A binder for this site on a cell wall hydrolase from Alphaproteobacteria faces a mixed chemical problem. The surface is built largely from loops, where aromatic rings lie among charged side chains and exposed backbone groups. A partner has to cover the rings while making up for the water it displaces from their polar neighbours.

The target sequence is MLSPTDCMTRVMYFESNRSSAEGMLAVGTVVMNRVNDPKFPNTVCGVVGQPNQFAPGVLWNPMKEGKSQALARQMAERVLRGERHPGVGTQAKFFHTEGYSFPYTNMHYVAVAGGNAFYEKR

The starting design, an 88-residue minibinder, is MIKKLKMKKLTKEEVRKVVDKAIKKGSNGDEPPTQSLLQYQVFEILKKEYGLDDDISFYEFVELLVKYEPPPMNIDKLKEALYKLINQ

Predicted complex (target, then binder):
């Protein structure tokens, strides 16, 4: 049974390409914004495990880069204690890989971190 | 020793087409894919349409991919890493 810390560590590791503390903080902030929104699951592991949100295997694939795993664990602990990415804020619940434009008019971008662009849907 | 992909070499234009298709397949309506989901769709397209051998798992594919470009990986770095990984 994975703990909230385990699930947060995993999504940070896999979504921030194993390297960016800022990117990990931003991803974790989105996860917590979802946890606090009734339209999403109300647990960290529920949010991370939602179908079609992240790759299959985020919750069970090995994290083979030990330095990156340690960083993700540290950042997961900080987010679970209440730390948040200031640019993402409380309302951004989405992100995608940075560097691509989409024609949608409801995407309000608030941050770029860890190779991801973070946005609110308005 | 870094594992090599068992598949044919691709041009830069073919890599671009794979990534563009992966973005479409990984999108949930007006929600573009996250990094991990985009990488998964790339992997699936290479398997189904470009002859990537079945002997590599998705997570092994991702581990190889990230070794070719330093993080953080945006779309341009993904294409670059993918091109290098396929054509090594």
């Amino acid at each position: 049974m994975l703990s909230p810390t385990d699930c947060m560590t995993r999504v940070m590791y896999f979504e921030s390409n194993r390297s960016s503390a800022e990117g990990m903080l931003a991803v974790g902030t989105v996860v917590m914004n979802r946890v606090n929104d009734p339209k999403f699951p109300n647990t960290v592991c529920g949010v991370v495990g939602q179908p079609n949100q992240f790759a299959p295997g985020v919750l069970w694939n090995p994290m083979k880069e030990g330095k990156s795993q340690a960083l993700a664990r540290q950042m997961a602990e900080r987010v679970l204690r209440g730390e948040r990415h200031p640019g993402v804020g409380t309302q951004a619940k989405f992100f995608h890989t940075e560097g691509y434009s989409f024609p949608y008019t409801n995407m309000h971008y608030v941050a770029v971190a860890g190779g991801n662009a973070f946005y609110e849907k308005r | 020793m870094i594992k090599k992909l068992k598949m044919k070499k691709l041009t830069k234009e073919e890599v671009r087409k794979v990534v563009d298709k992966a973005i479409k397949k990984g999108s949930n309506g007006d929600e573009p894919p996250t990094q991990s989901l985009l990488q998964y769709q790339v992997f699936e397209i290479l398997k189904k349409e470009y002859g990537l051998d079945d002997d590599i798992s998705f997570y092994e594919f991702v581990e190889l991919l990230v070794k070719y470009e330093p993080p953080p990986m945006n779309i341009d770095k993904l294409k670059e890493a993918l091109y290098k990984l396929i054509n090594q």

All structures and binding outcomes here are predictions, with no experimental measurement behind them. Each trial edits the binder and is compared with the reference, the best design so far, which changes only when a variant improves on it.

The predicted effect of D30F with E63D, judged against the starting design, is a reduction in binding. In a binder loop, D30 forms a salt bridge with target K121 and a hydrogen bond with target N106; phenylalanine can make neither. D63, in helix 3, keeps the salt bridge to target R18. This points to position 30, though the edits are not tested separately.

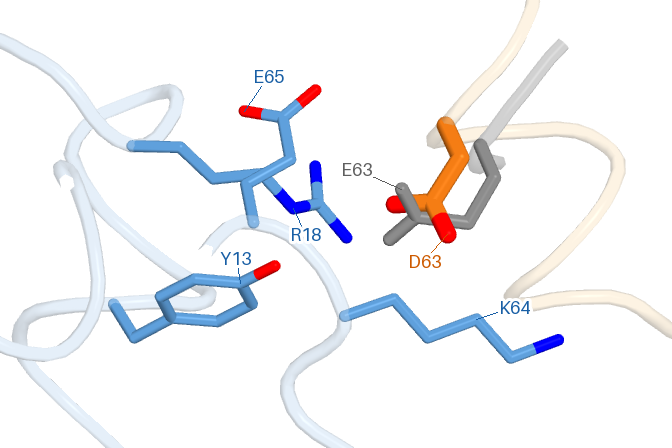
E63D near target R18, K64 and E65, with the old side chain gray, the new one orange and target residues blue. In every panel, a dashed line is a polar contact in that particular model; the text follows the consensus of the predictions, so the two can differ.

Were the binder to take on V66F, the expected result would be little change in binding. This helix 3 valine rests against target R18. The larger ring also reaches target N17, with no evident benefit.

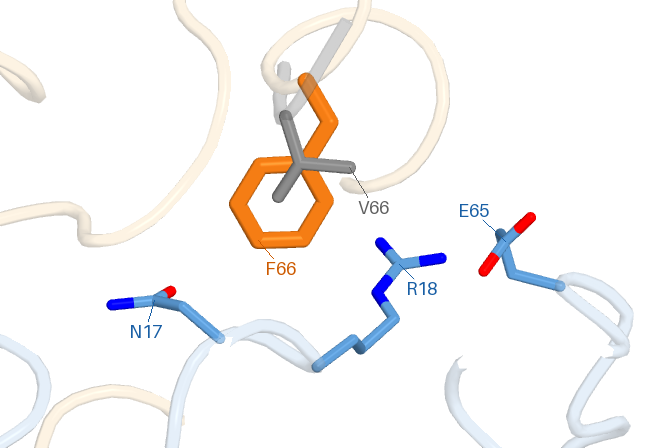
V66F beside target N17, R18 and E65.

Modelled engagement of the target by the variant with D30S and S36A wanes. S30 still lies against target Y104 but loses the links to N106 and K121. In helix 2, A36 lacks the hydroxyl that bonded to target E15 and the backbone of target A55. Either loss could be responsible.

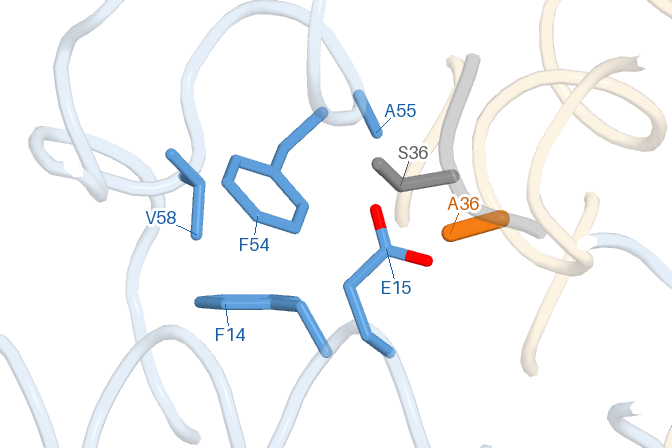
S36A among target F14, E15, F54 and A55.

V66I in the binder is predicted to leave binding about as it is. Isoleucine meets target R18 just as valine does. Taken with the phenylalanine result, this suggests that the position tolerates hydrophobic side chains of different sizes.

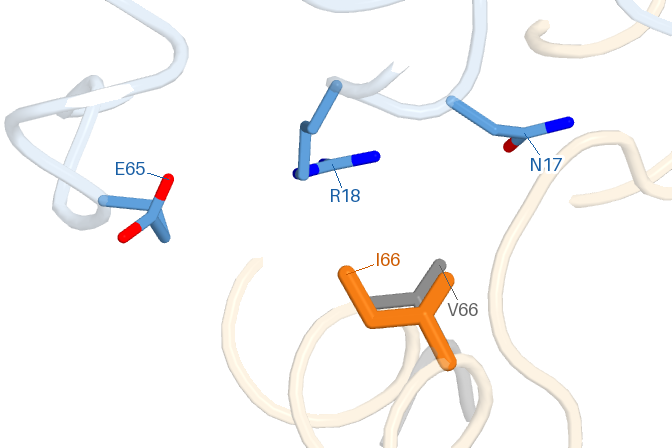
V66I beside target N17, R18 and E65.

The computed effect of E31R is a reduction in binding. In the binder loop, E31 lies against target F94 and pairs with target K121. Arginine still touches both, but replaces the salt bridge with a positive charge beside a lysine. Since this edit stands alone, it is good evidence that charge matters here.

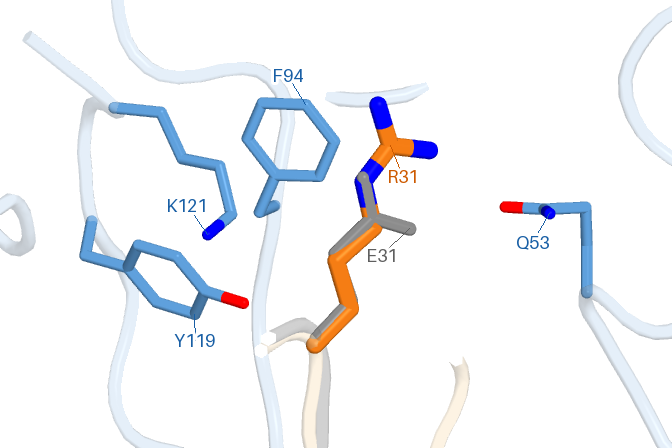
E31R near target F94, Y119 and K121.

Were the binder to carry I23V, no appreciable change in binding would be expected. This helix 1 residue sits against target Y100 and F102, and valine reaches both rings despite being a carbon smaller.

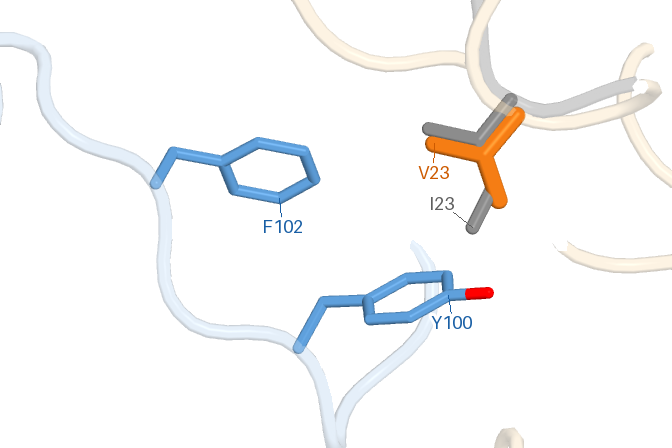
I23V beside target Y100 and F102.

With Q35E and E63S, predicted engagement of the target falls sharply. Q35, in helix 2, hydrogen-bonds to target N17 and N116 and, through its backbone, to target E15. Glutamate loses these bonds, perhaps because it cannot donate as the amide does and brings negative charge near E15. S63 also gives up the salt bridge to target R18, so the blame cannot be divided.

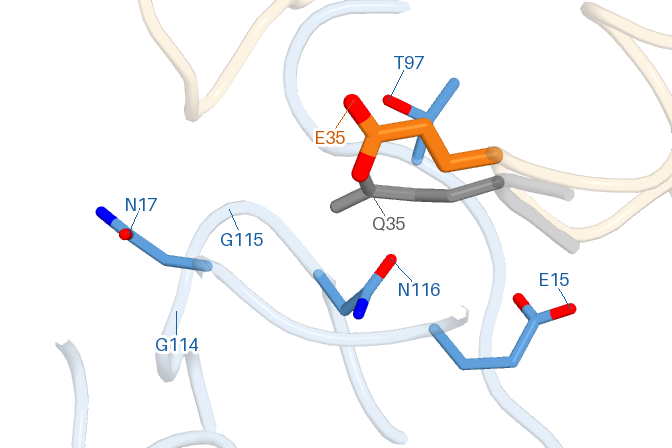
Q35E among target E15, N17, T97 and N116.

L37E in the binder weakens modelled binding. The helix 2 leucine lies against target F54, whereas glutamate only grazes it. A carboxylate that favours water is probably a poor cover for an aromatic ring. Elsewhere, binder D20 loses its hydrogen bond to target Y100.

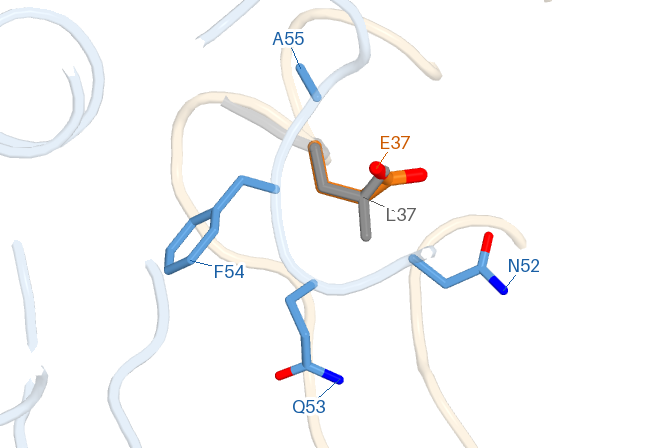
L37E near target N52, F54 and A55.

The effect of D20N with E31D, judged against the reference, is a predicted reduction in binding. N20, in helix 1, loses the hydrogen bond to target Y100. D31 keeps the salt bridge to target K121 and adds a hydrogen bond to target Y119, but binder I23 parts from target F102. Preserving the charge at 31 is evidently not enough in this combination.

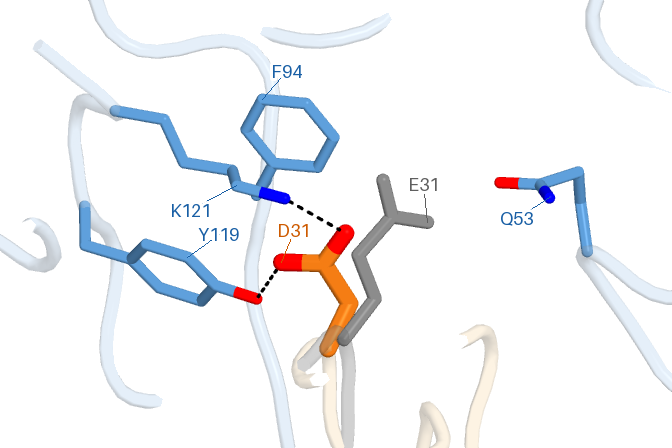
E31D near target F94, Y119 and K121.

Were the binder to adopt L38Y and Y59Q, the computed result would be a loss of binding. Y38, in helix 2, keeps the leucine's contact with target T97 and adds a hydrogen bond to it. In helix 3, Y59 lies along target N61, P62 and K64; glutamine keeps N61, bonds to the P62 backbone and leaves K64. New hydrogen bonds need not repay the cost of shedding water, though the contacts do not settle the cause.

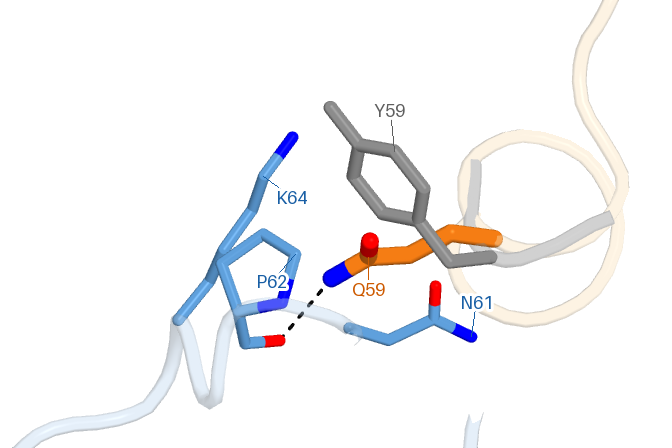
Y59Q beside target N61, P62 and K64.

Engagement of the target by the Y59F variant holds about steady in the model. Phenylalanine covers the same target residues, N61, P62 and K64, so the tyrosine hydroxyl appears dispensable.

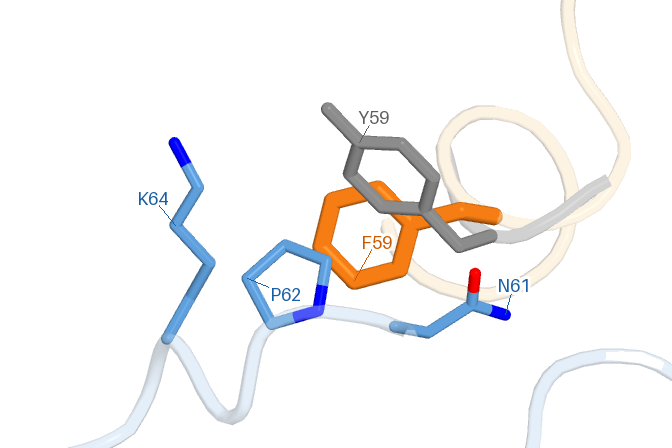
Y59F beside target N61, P62 and K64.

D20N with E31M is expected to weaken binding. N20 again lacks the bond to target Y100, while methionine touches target F94 but cannot pair with K121. The result fits a preference for an acid at 31, although D20N may contribute.

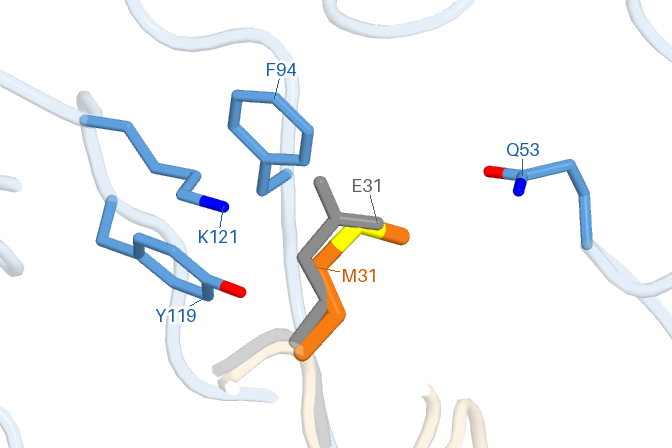
E31M near target F94, Y119 and K121.

The predicted effect of Y59S is an improvement in binding, and this variant becomes the reference. Serine touches only target N61, giving up P62 and K64, and binder G29 loses a backbone hydrogen bond to target Y104. These contacts do not explain the gain. Possibly a small residue fits more easily against this target loop.

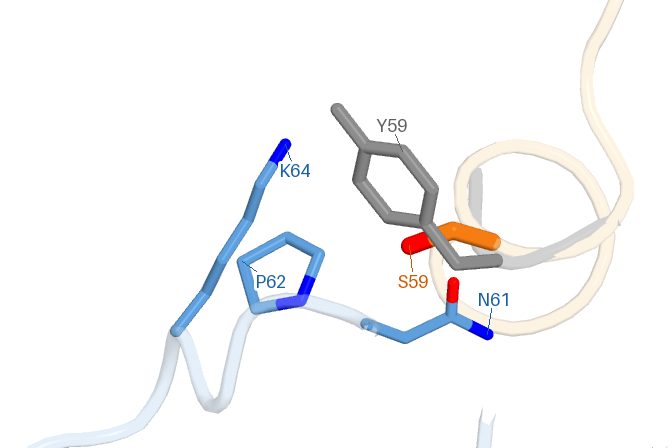
Y59S beside target N61, P62 and K64.

Were the new reference to take on Q35M and F58M, a loss of binding would be expected. Here Q35 hydrogen-bonds to target E15, N17 and N116 and to the backbone of G114 and G115; methionine retains only contact with T97. In helix 3, M58 loses the phenylalanine's contact with target A55. The unsatisfied polar groups are a plausible cause, but both edits remove something.

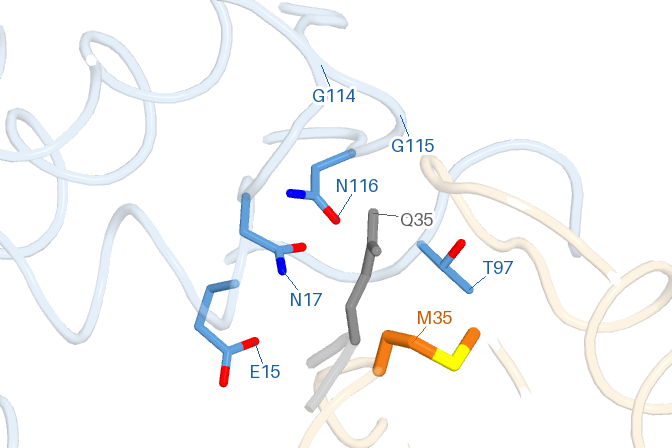
Q35M among target E15, N17, G114 and N116.

Computed engagement of the target declines in the variant with E31R and V66I. I66 sits more closely against target R18, while R31 forfeits the K121 salt bridge and approaches the like charge of target R34. The earlier single edits suggest that the arginine is responsible.

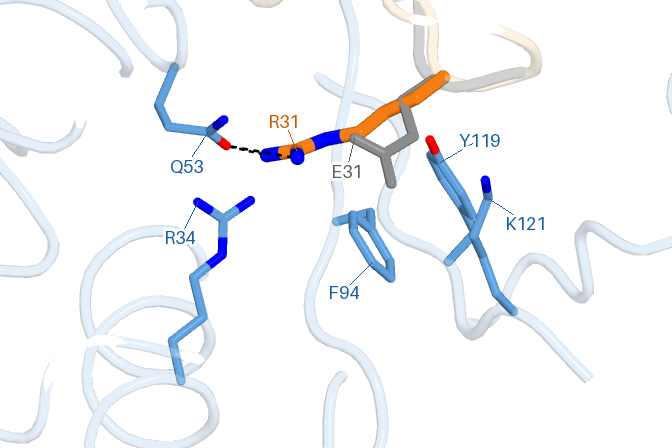
E31R near target R34, F94 and K121.

Q35K with V62Y strengthens predicted binding, and both edits pass into the reference. Binder V62, in helix 3, scarcely reaches target R18, whereas tyrosine settles against target F14. K35 has fewer hydrogen-bond partners than glutamine, but keeps target N17 and the backbone bond to E15, and now lies against that acid. Aromatic contact and charge complementarity could each help, even as binder E63 loses its salt bridge to R18. Neither edit is tested alone.

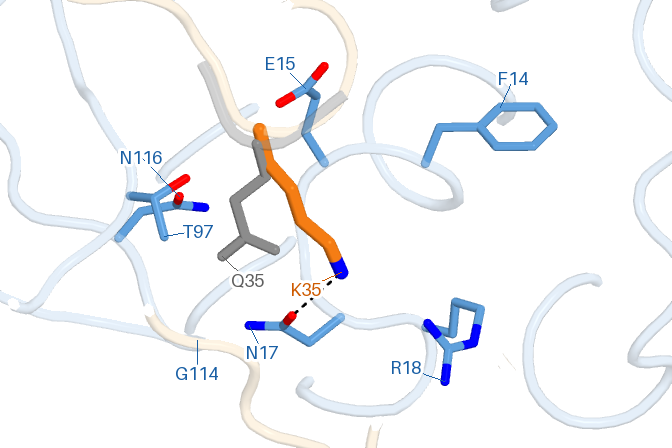
Q35K among target F14, E15, N17 and N116.

The modelled effect of P71G with P72A is an improvement in binding, and the pair is carried forward. In the loop before helix 4, G71 only brushes target N17 and S19, as the proline did, and A72 keeps the contact with target G114. Elsewhere, binder Q39 regains a hydrogen bond to target N17 and binder E63 recovers its salt bridge to R18. Removing the rigid prolines may let nearby parts of the binder settle.

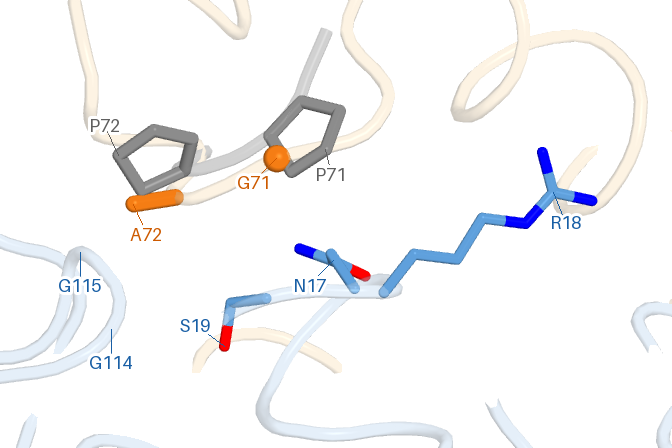
P71G and P72A near target N17, S19 and G114.

Were the binder to acquire D20E and Q39V, the predicted result would be weaker binding. Either acid at position 20 makes only glancing contact with target Y100. In helix 2, valine cannot replace the hydrogen bond from Q39 to target N17, which makes it the likelier, though unproven, cause.

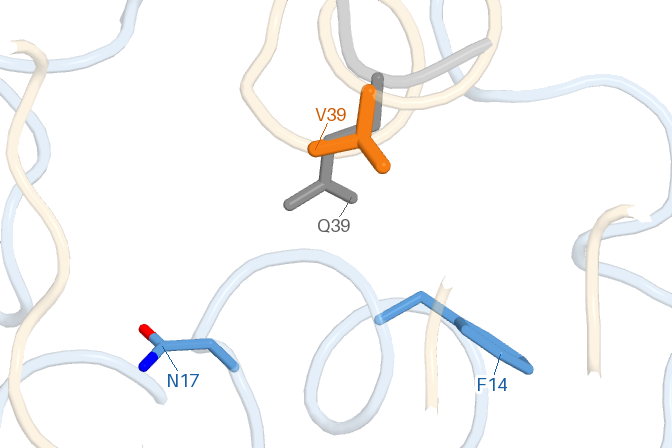
Q39V near target F14 and N17.

The best design overall carries Q35K, Y59S, V62Y, P71G and P72A. Its interface is modelled with confidence, and it is predicted to bind far better than the starting design.

Its sequence is MIKKLKMKKLTKEEVRKVVDKAIKKGSNGDEPPTKSLLQYQVFEILKKEYGLDDDISFSEFYELLVKYEPGAMNIDKLKEALYKLINQ

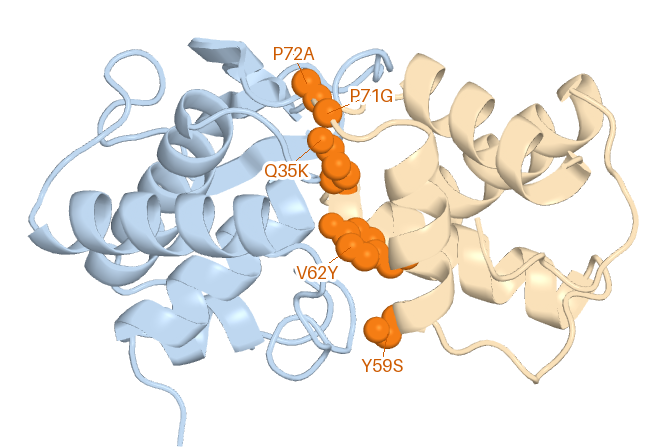
The final complex, with the target pale blue, the binder pale orange and side chains that differ from the start as orange spheres.

The predictions favour a binder that presents acids at 30 and 31 to target K121 and a hydrophobic residue at 37 to target F54, with the clearest evidence at 31 and 37. Around target E15 and N17 they favour hydrogen-bond donors: serine at 36, glutamine at 39, and lysine or glutamine at 35, although these preferences come from paired edits. Binder P32, T34 and I75 also carry the interface, against the target's aromatic residues and its T97 to G99 stretch, but remain untested.

Serine is preferred to a ring at 59. Tyrosine at 62, facing target F14, is favoured together with K35, as are glycine and alanine together at 71 and 72. Positions 23 and 66 accept the hydrophobic alternatives tried. The predictions argue against a positive charge facing K121, an acid against F54 or at 35, and nonpolar replacements for side chains that satisfy the target's polar groups.